Q: The target is a DUF1425 domain-containing protein from a Phycisphaerae bacterium.

Target sequence: MKTTLRTLLFVAAISLTACSNGVNPPKQPRADAYSPSQIHVDSEDLRRDTAVGIPVVTRDDSGNLVHVTLPIRSAINKELHIDYWVSFFDRNGQRLSKIQGQKTLLANTPDSIEFNSMSPRAADFQVDLRYSR

Starting minibinder: SRARQIRNMRRAIRQQPDDPKMRELFSKMEKILDILKNGPGKLTQKKIDELEKEMGQGLSDEQKMMAEDFFLFLRRVKQ

The predicted pose of the binder on its target:
Amino acid sequence: MKTTLRTLLFVAAISLTACSNGVNPPKQPRADAYSPSQIHVDSEDLRRDTAVGIPVVTRDDSGNLVHVTLPIRSAINKELHIDYWVSFFDRNGQRLSKIQGQKTLLANTPDSIEFNSMSPRAADFQVDLRYSR
Amino acid sequence: SRARQIRNMRRAIRQQPDDPKMRELFSKMEKILDILKNGPGKLTQKKIDELEKEMGQGLSDEQKMMAEDFFLFLRRVKQ
Repeated sequence: MKTTLRTLLFVAAISLTACSNGVNPPKQPRADAYSPSQIHVDSEDLRRDTAVGIPVVTRDDSGNLVHVTLPIRSAINKELHIDYWVSFFDRNGQRLSKIQGQKTLLANTPDSIEFNSMSPRAADFQVDLRYSR
Repeated sequence: SRARQIRNMRRAIRQQPDDPKMRELFSKMEKILDILKNGPGKLTQKKIDELEKEMGQGLSDEQKMMAEDFFLFLRRVKQ
């Protein structure tokens, strides 16, 4: 009795997945995937030394500010000190505001950089990373 | 929620580059956020209009654009 009911639901789920992405689908991201196009890393040394994830982007319901959490960690067994800048752009590509900050990445510790647009008109952003002096 | 959105705006203000020309403007913005945080009823539409007029005096073009965007945010979140 229980097996028959679960089998019916299982068949329906399989049918949906079997129809996906048959024609030249995108390749899965590699384990060491590049920074997304919005993330600019100043030097090859810093690019090698950091692992940057896909930004998690949300927008507030009423205030309409963009909130971004950028996953990042040291890719080496060493503490890193970085500077970062974020430029926000409106839907026409005009720069609205910049933010800046500093982040210390501990060795072998997952971390993130968190920032918000200051303008409700923000439509996109770019992050620039470099080693602190 | 309103509290999260106020926190997000305060974070954005505090992450601005340290520019002496902008410090007074940002300080005024944070004070207005404190009013909204402590009681949305204290920040009536009339009060927002008054604050915008006061803040708008003597601003550069860059400061005016930031002030306009700040008051757009306030009006959206005041609810």

All structures and binding changes here are computed predictions, not measurements.

What do Asn8→Asp and Arg76→Lys do for the binder?

A: The modelled interaction gets stronger, and this design becomes the parent. In helix 1, residue 8 switches its hydrogen bond from target Asp60 to Asn116. In helix 4, Lys76 stays against target Asn64, adding contact with Pro120 and a hydrogen bond to the Ser62 backbone. Either mutation could be responsible.

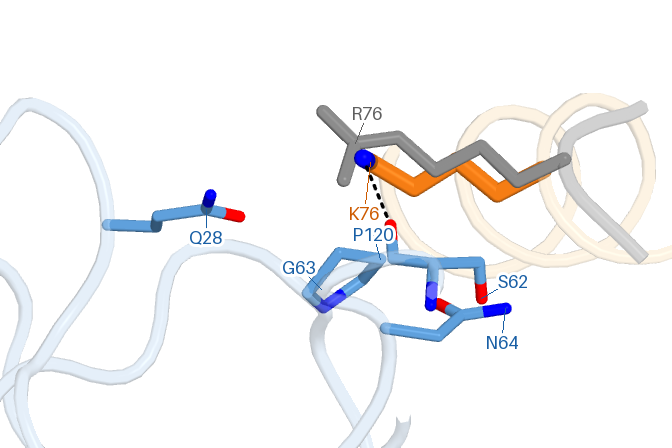
Arg76→Lys near target Ser62, Asn64 and Pro120, with the old side chain gray, the new one orange and target residues blue. Throughout, dashed lines are the polar contacts of just the one model drawn; the text goes by what most predictions agree on, which may be fewer bonds.

Q: What about Ala12→Met with Phe73→Leu?

A: The design ranks far worse, with no reliable placement on the target. In the parent, Ala12 touches target Met118, and Phe73 lies against target Asn64, Leu65 and Pro120. Crowding by methionine or loss of the ring could explain it.

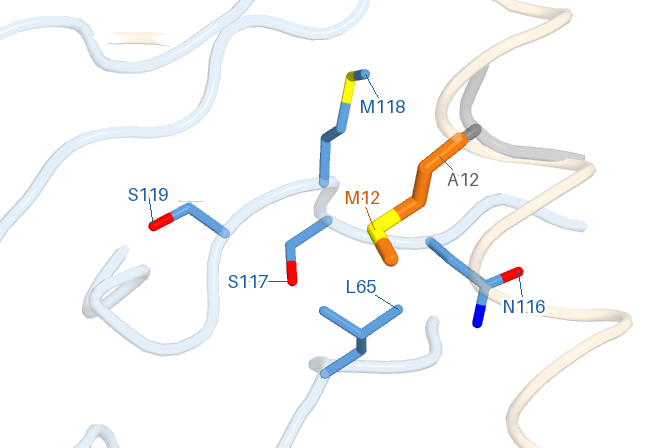
Ala12→Met, overlaid on the parent's pose, near target Leu65 and Met118.

Q: And Gln15→Ser with Lys47→Arg?

A: This is a better predicted binder, and both mutations carry forward. Gln15 contacts target Ile99 and Gln100, whereas the shorter serine hydrogen-bonds to target Asn116 in a shifted pose. Residue 47 has no consistent contact either way, suggesting, without proving, that serine matters more.

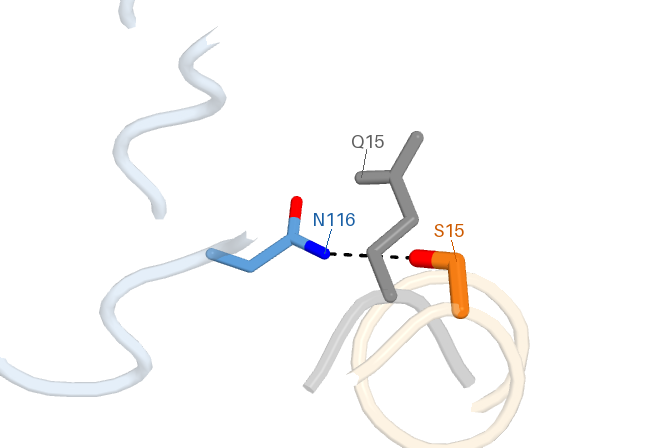
Gln15→Ser near target Asn116, with the old binder overlaid on the new pose.

Q: How do Asp8→Met and Leu72→Glu fare?

A: The pair is predicted to be neutral, so the parent stays. Methionine replaces a like-charge approach to target Asp60 with packing, but contacts elsewhere are both gained and lost. Neither residue at 72 steadily engages the target.

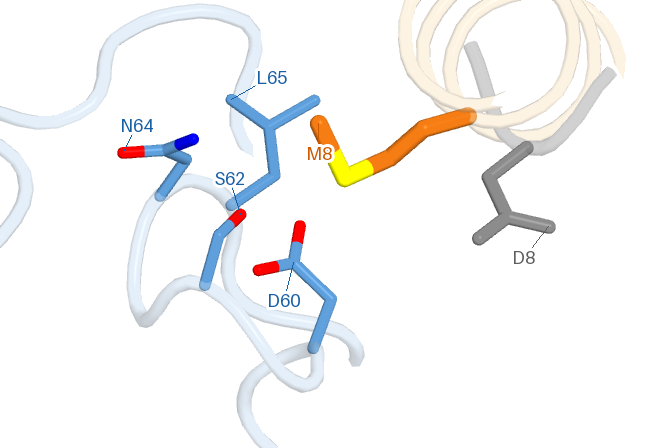
Asp8→Met near target Asp60 and Ser62.

Q: What happens with Met9→Asn and Phe73→Gln?

A: The design is a far poorer predicted binder, without a dependable pose. Met9 rests on target Leu65 and Met118, and Phe73 on target Asn64. Polar amides probably substitute badly for one or both hydrophobic side chains.

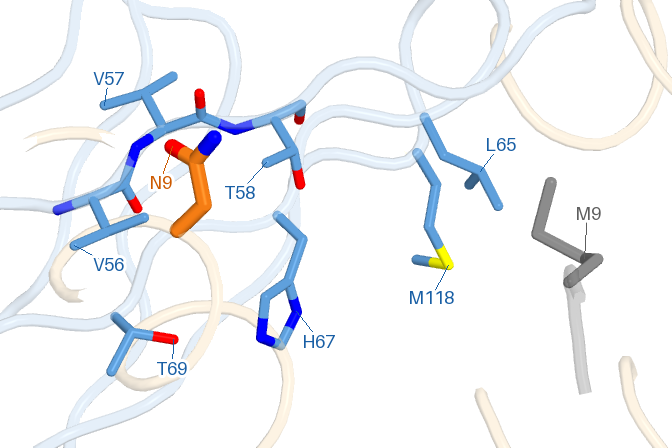
Met9→Asn, overlaid on the parent's pose, near target Leu65 and Met118.

Q: And Met65→Asn with Asp69→Asn, in helix 4?

A: The modelled interaction gets weaker. Residue 65 largely loses its packing on target Leu96. Uncharged Asn69 keeps the hydrogen bond to target Ser119 but loses the salt bridge to Arg121. The pose also moves, so the cause is unresolved.

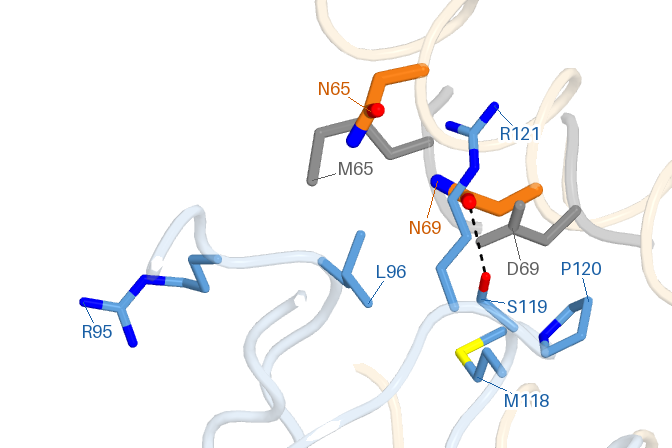
Met65→Asn and Asp69→Asn near target Leu96, Ser119 and Arg121.

Q: What does Asp19→Ile do alone?

A: It is predicted to be strongly deleterious. This loop aspartate touches target Ile99 and Gln100 and hydrogen-bonds to the Gln100 backbone. Isoleucine's side chain cannot make that bond; it holds no lasting contact and the binder shifts, suggesting a lost anchor.

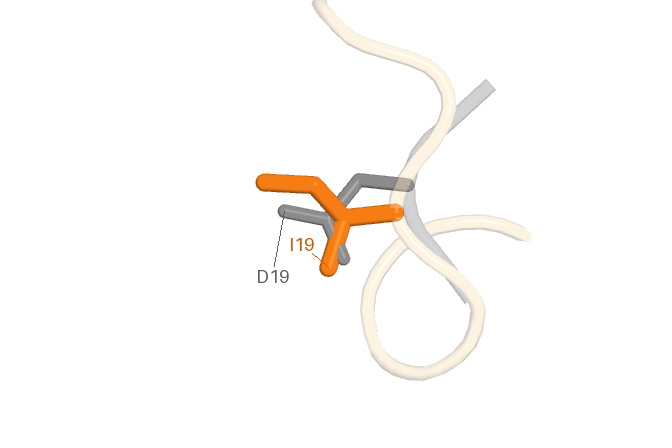
Asp19→Ile, with the old binder overlaid on the new pose and no target residue close enough to draw.

Q: How about Met66→Ile?

A: The design is predicted to bind more tightly and becomes the parent. Isoleucine keeps the contact with target Ser97 and adds Met118. Its branched side chain plausibly helps helix 4 enclose that hydrophobic target residue.

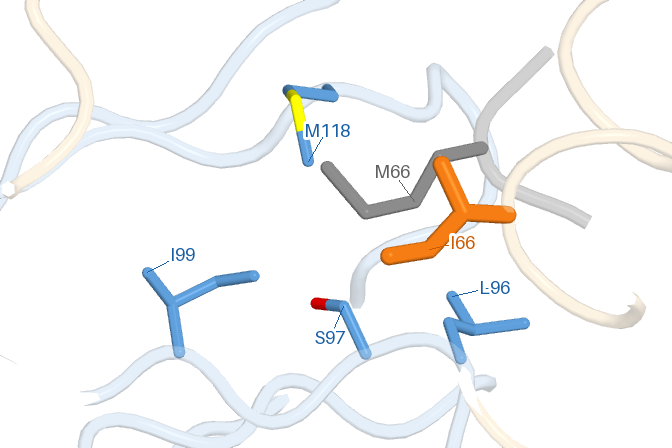
Met66→Ile near target Ser97 and Met118.

Q: What comes of Asp8→Tyr with Asp18→Glu?

A: It ranks worse. In this parent, Asp8 hydrogen-bonds to the side chain and backbone of target Ser62; tyrosine keeps only the packing on target Asp60. Those lost bonds are the likelier cause, since residue 18 merely grazes target Gln100 in both designs.

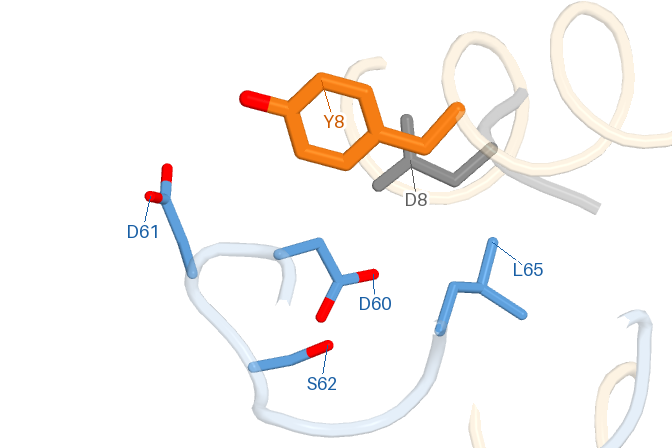
Asp8→Tyr near target Asp60 and Ser62.

Q: And Asp19→Glu with Glu30→Met?

A: Predicted binding is about unchanged, and neither is kept. Glu19 preserves the carboxylate and the hydrogen bond to the target's Gln100 backbone. Residue 30, in helix 2, has no regular target partner before or after.

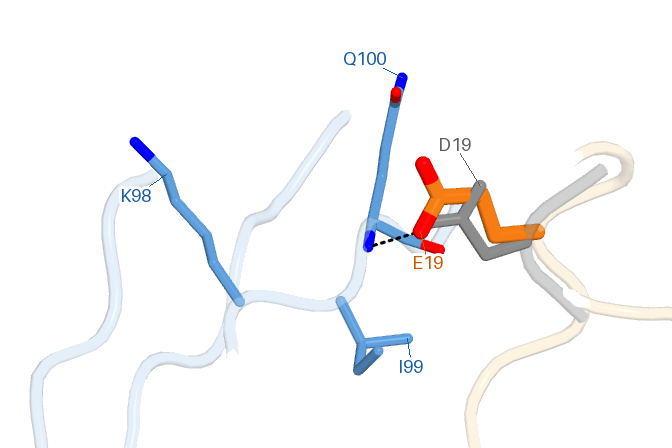
Asp19→Glu near target Ile99 and Gln100.

Q: What about Met9→Asn by itself?

A: The design ranks far worse and cannot be placed with confidence. This mutation is therefore damaging even with binder Phe73 intact, probably because helix 1 loses its hydrophobic packing on target Leu65 and Met118.

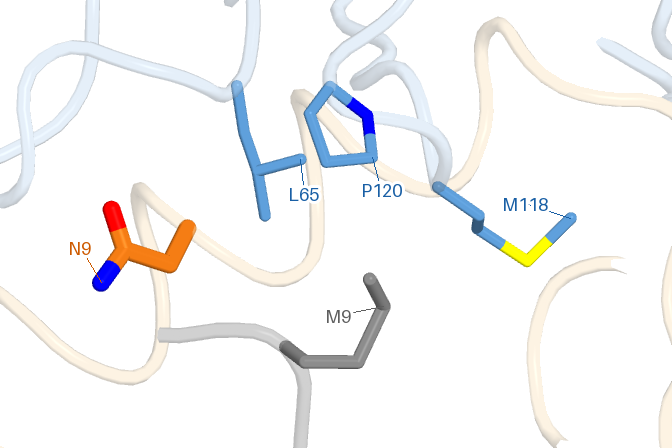
Met9→Asn, overlaid on the parent's pose, near target Leu65, Met118 and Pro120.

Q: And Asp8→Glu?

A: It is predicted to be neutral, leaving the parent in place. Glutamate retains the hydrogen bonds to target Ser62 and adds one to the Asp61 backbone. It also sits near the negative charges of both target Asp60 and Asp61, which may offset any gain.

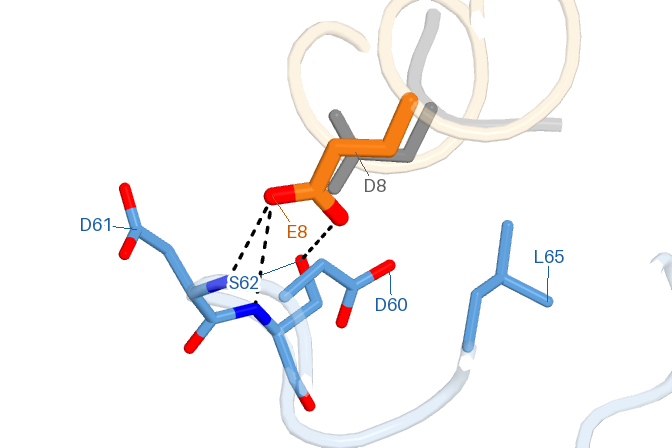
Asp8→Glu near target Asp60, Asp61 and Ser62.

Q: How does Asp19→Leu with Asp69→Glu do?

A: It is predicted to bind more weakly. Leu19 still touches target Gln100 but loses the backbone hydrogen bond. Glu69 keeps the bonds to target Ser119 and Arg121 and also reaches Leu96, so suspicion falls on position 19.

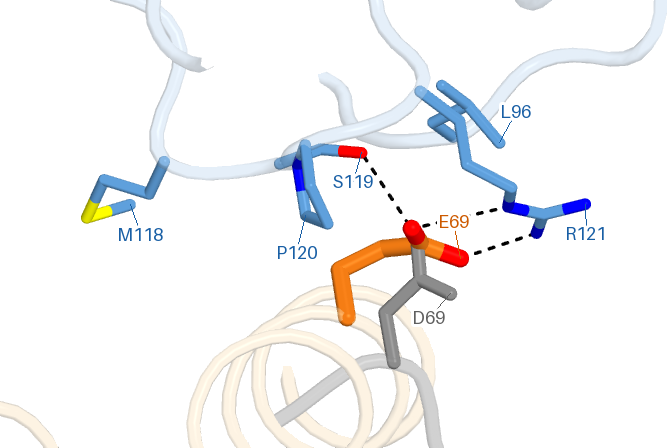
Asp69→Glu near target Leu96, Ser119 and Arg121.

Q: What about Ala12→Pro and Lys21→Pro?

A: This is a much poorer predicted binder, with no trustworthy pose. Ala12 only brushes target Leu65, Asn116 and Ser117, as Lys21 does target Gln100, so lost contacts explain little. Both positions are helical, and proline may disrupt the backbone there.

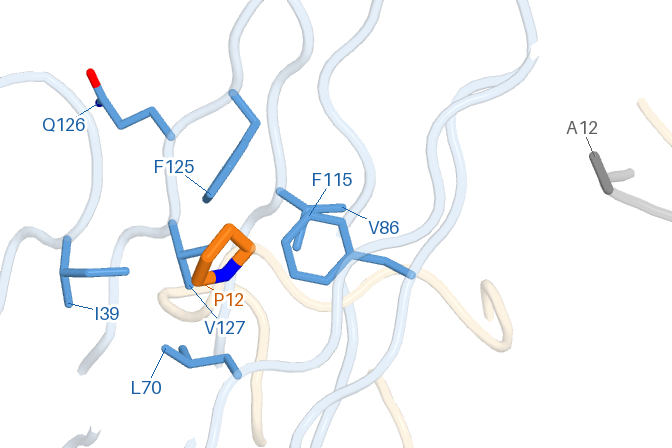
Ala12→Pro, overlaid on the parent's pose, with target residues including Leu70 and Phe115.

Q: What does Gln16→Ile do?

A: The modelled interaction gets weaker. This loop residue still meets target Met118, but its hydrogen bond to the target's Asn116 backbone disappears and the pose changes. The amide seems to position the loop in a way that packing alone cannot.

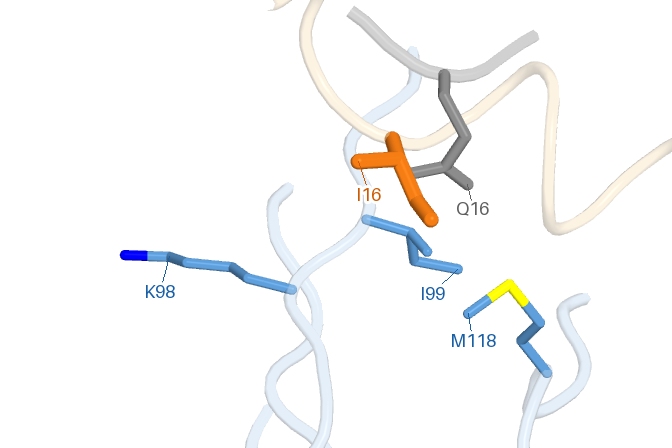
Gln16→Ile near target Ile99 and Met118, with the old binder overlaid on the new pose.

Q: And Ala12→Glu with Phe26→Tyr?

A: The pair is predicted to be highly deleterious, leaving the pose uncertain. Glutamate adds bulk and charge where alanine skims the target, while tyrosine adds a hydroxyl to a ring lying against target Ile99 and Met118. Either could be poorly accommodated.

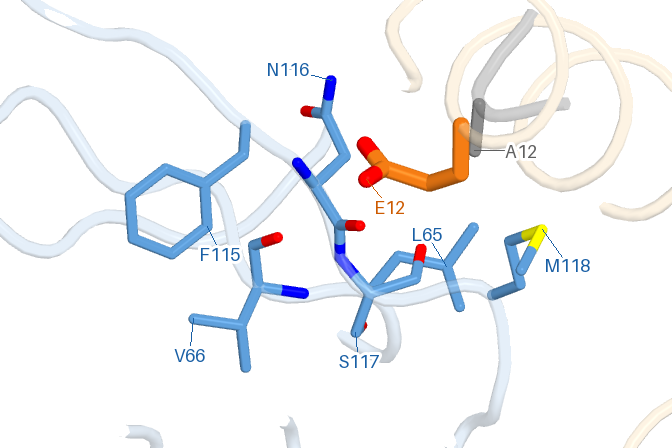
Ala12→Glu, overlaid on the parent's pose, near target Leu65, Asn116 and Met118.

Q: How do Arg4→Leu and Asp69→Tyr fare?

A: The design ranks about level with the parent, which stays. Residue 4 mostly loses touch with target Asp61. Tyr69 trades the bonds to target Ser119 and Arg121 for packing on Leu65 and Pro120, so the salt bridge appears replaceable.

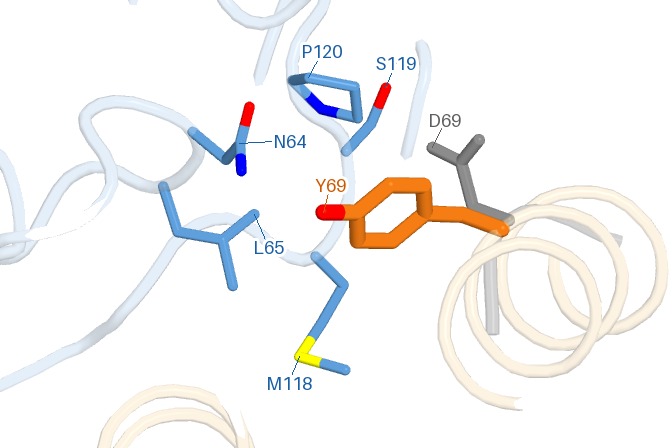
Asp69→Tyr near target Leu65 and Pro120, with the old binder overlaid on the new pose.

Q: And Arg4→Glu with Phe26→Leu?

A: Predicted binding hardly changes, and neither carries forward. Residue 4 leaves target Asp61, and residue 26 leaves target Ile99 and Met118. The binder shifts, and new contacts, including its Asp8 with target His67, may compensate.

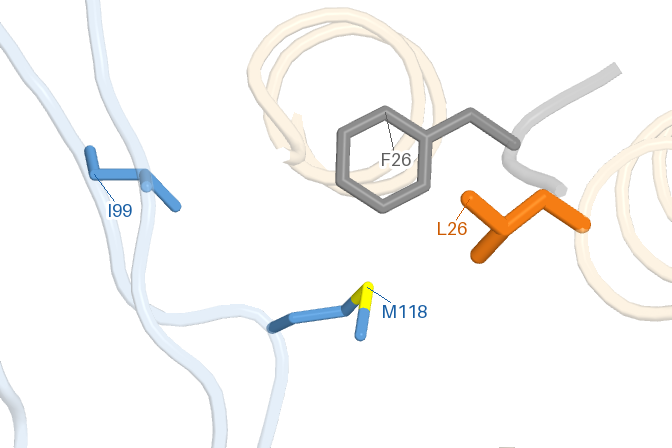
Phe26→Leu near target Ile99 and Met118.

Q: Which design is best overall?

A: The one carrying Asn8→Asp, Gln15→Ser, Lys47→Arg, Met66→Ile and Arg76→Lys. It ranks far better than the start, with a confidently predicted interface.

Its sequence: SRARQIRDMRRAIRSQPDDPKMRELFSKMEKILDILKNGPGKLTQKRIDELEKEMGQGLSDEQKMIAEDFFLFLRKVKQ

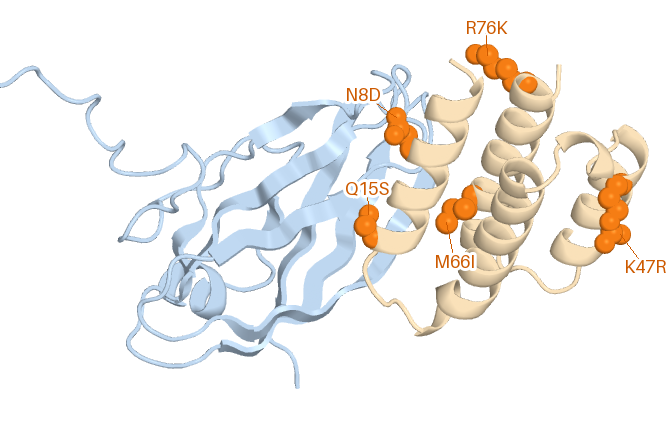
The whole final complex, with the target pale blue, the binder pale orange and side chains that differ from the start as orange spheres.

Q: What does this target want from a binder?

A: The predictions favor hydrophobic packing around target Met118, Leu65 and Ile99. Binder Met9 and Ile66 have the clearest support, with Ile13, Pro17, Met22 and Phe26 completing the patch.

Around it, they favor hydrogen-bonding side chains: Asp or Glu at 19 for the target's Gln100 backbone, Gln16 and probably Ser15 for target Asn116, and Asp or Glu at 8 for target Ser62. Binder Asp69 pairs with target Ser119 and Arg121, although tyrosine appears tolerated there.

They disfavor asparagine at 9 and branched hydrophobic residues at 16 or 19. Keeping position 12 small and the helices free of new prolines also looks prudent, though that evidence comes only from paired mutations.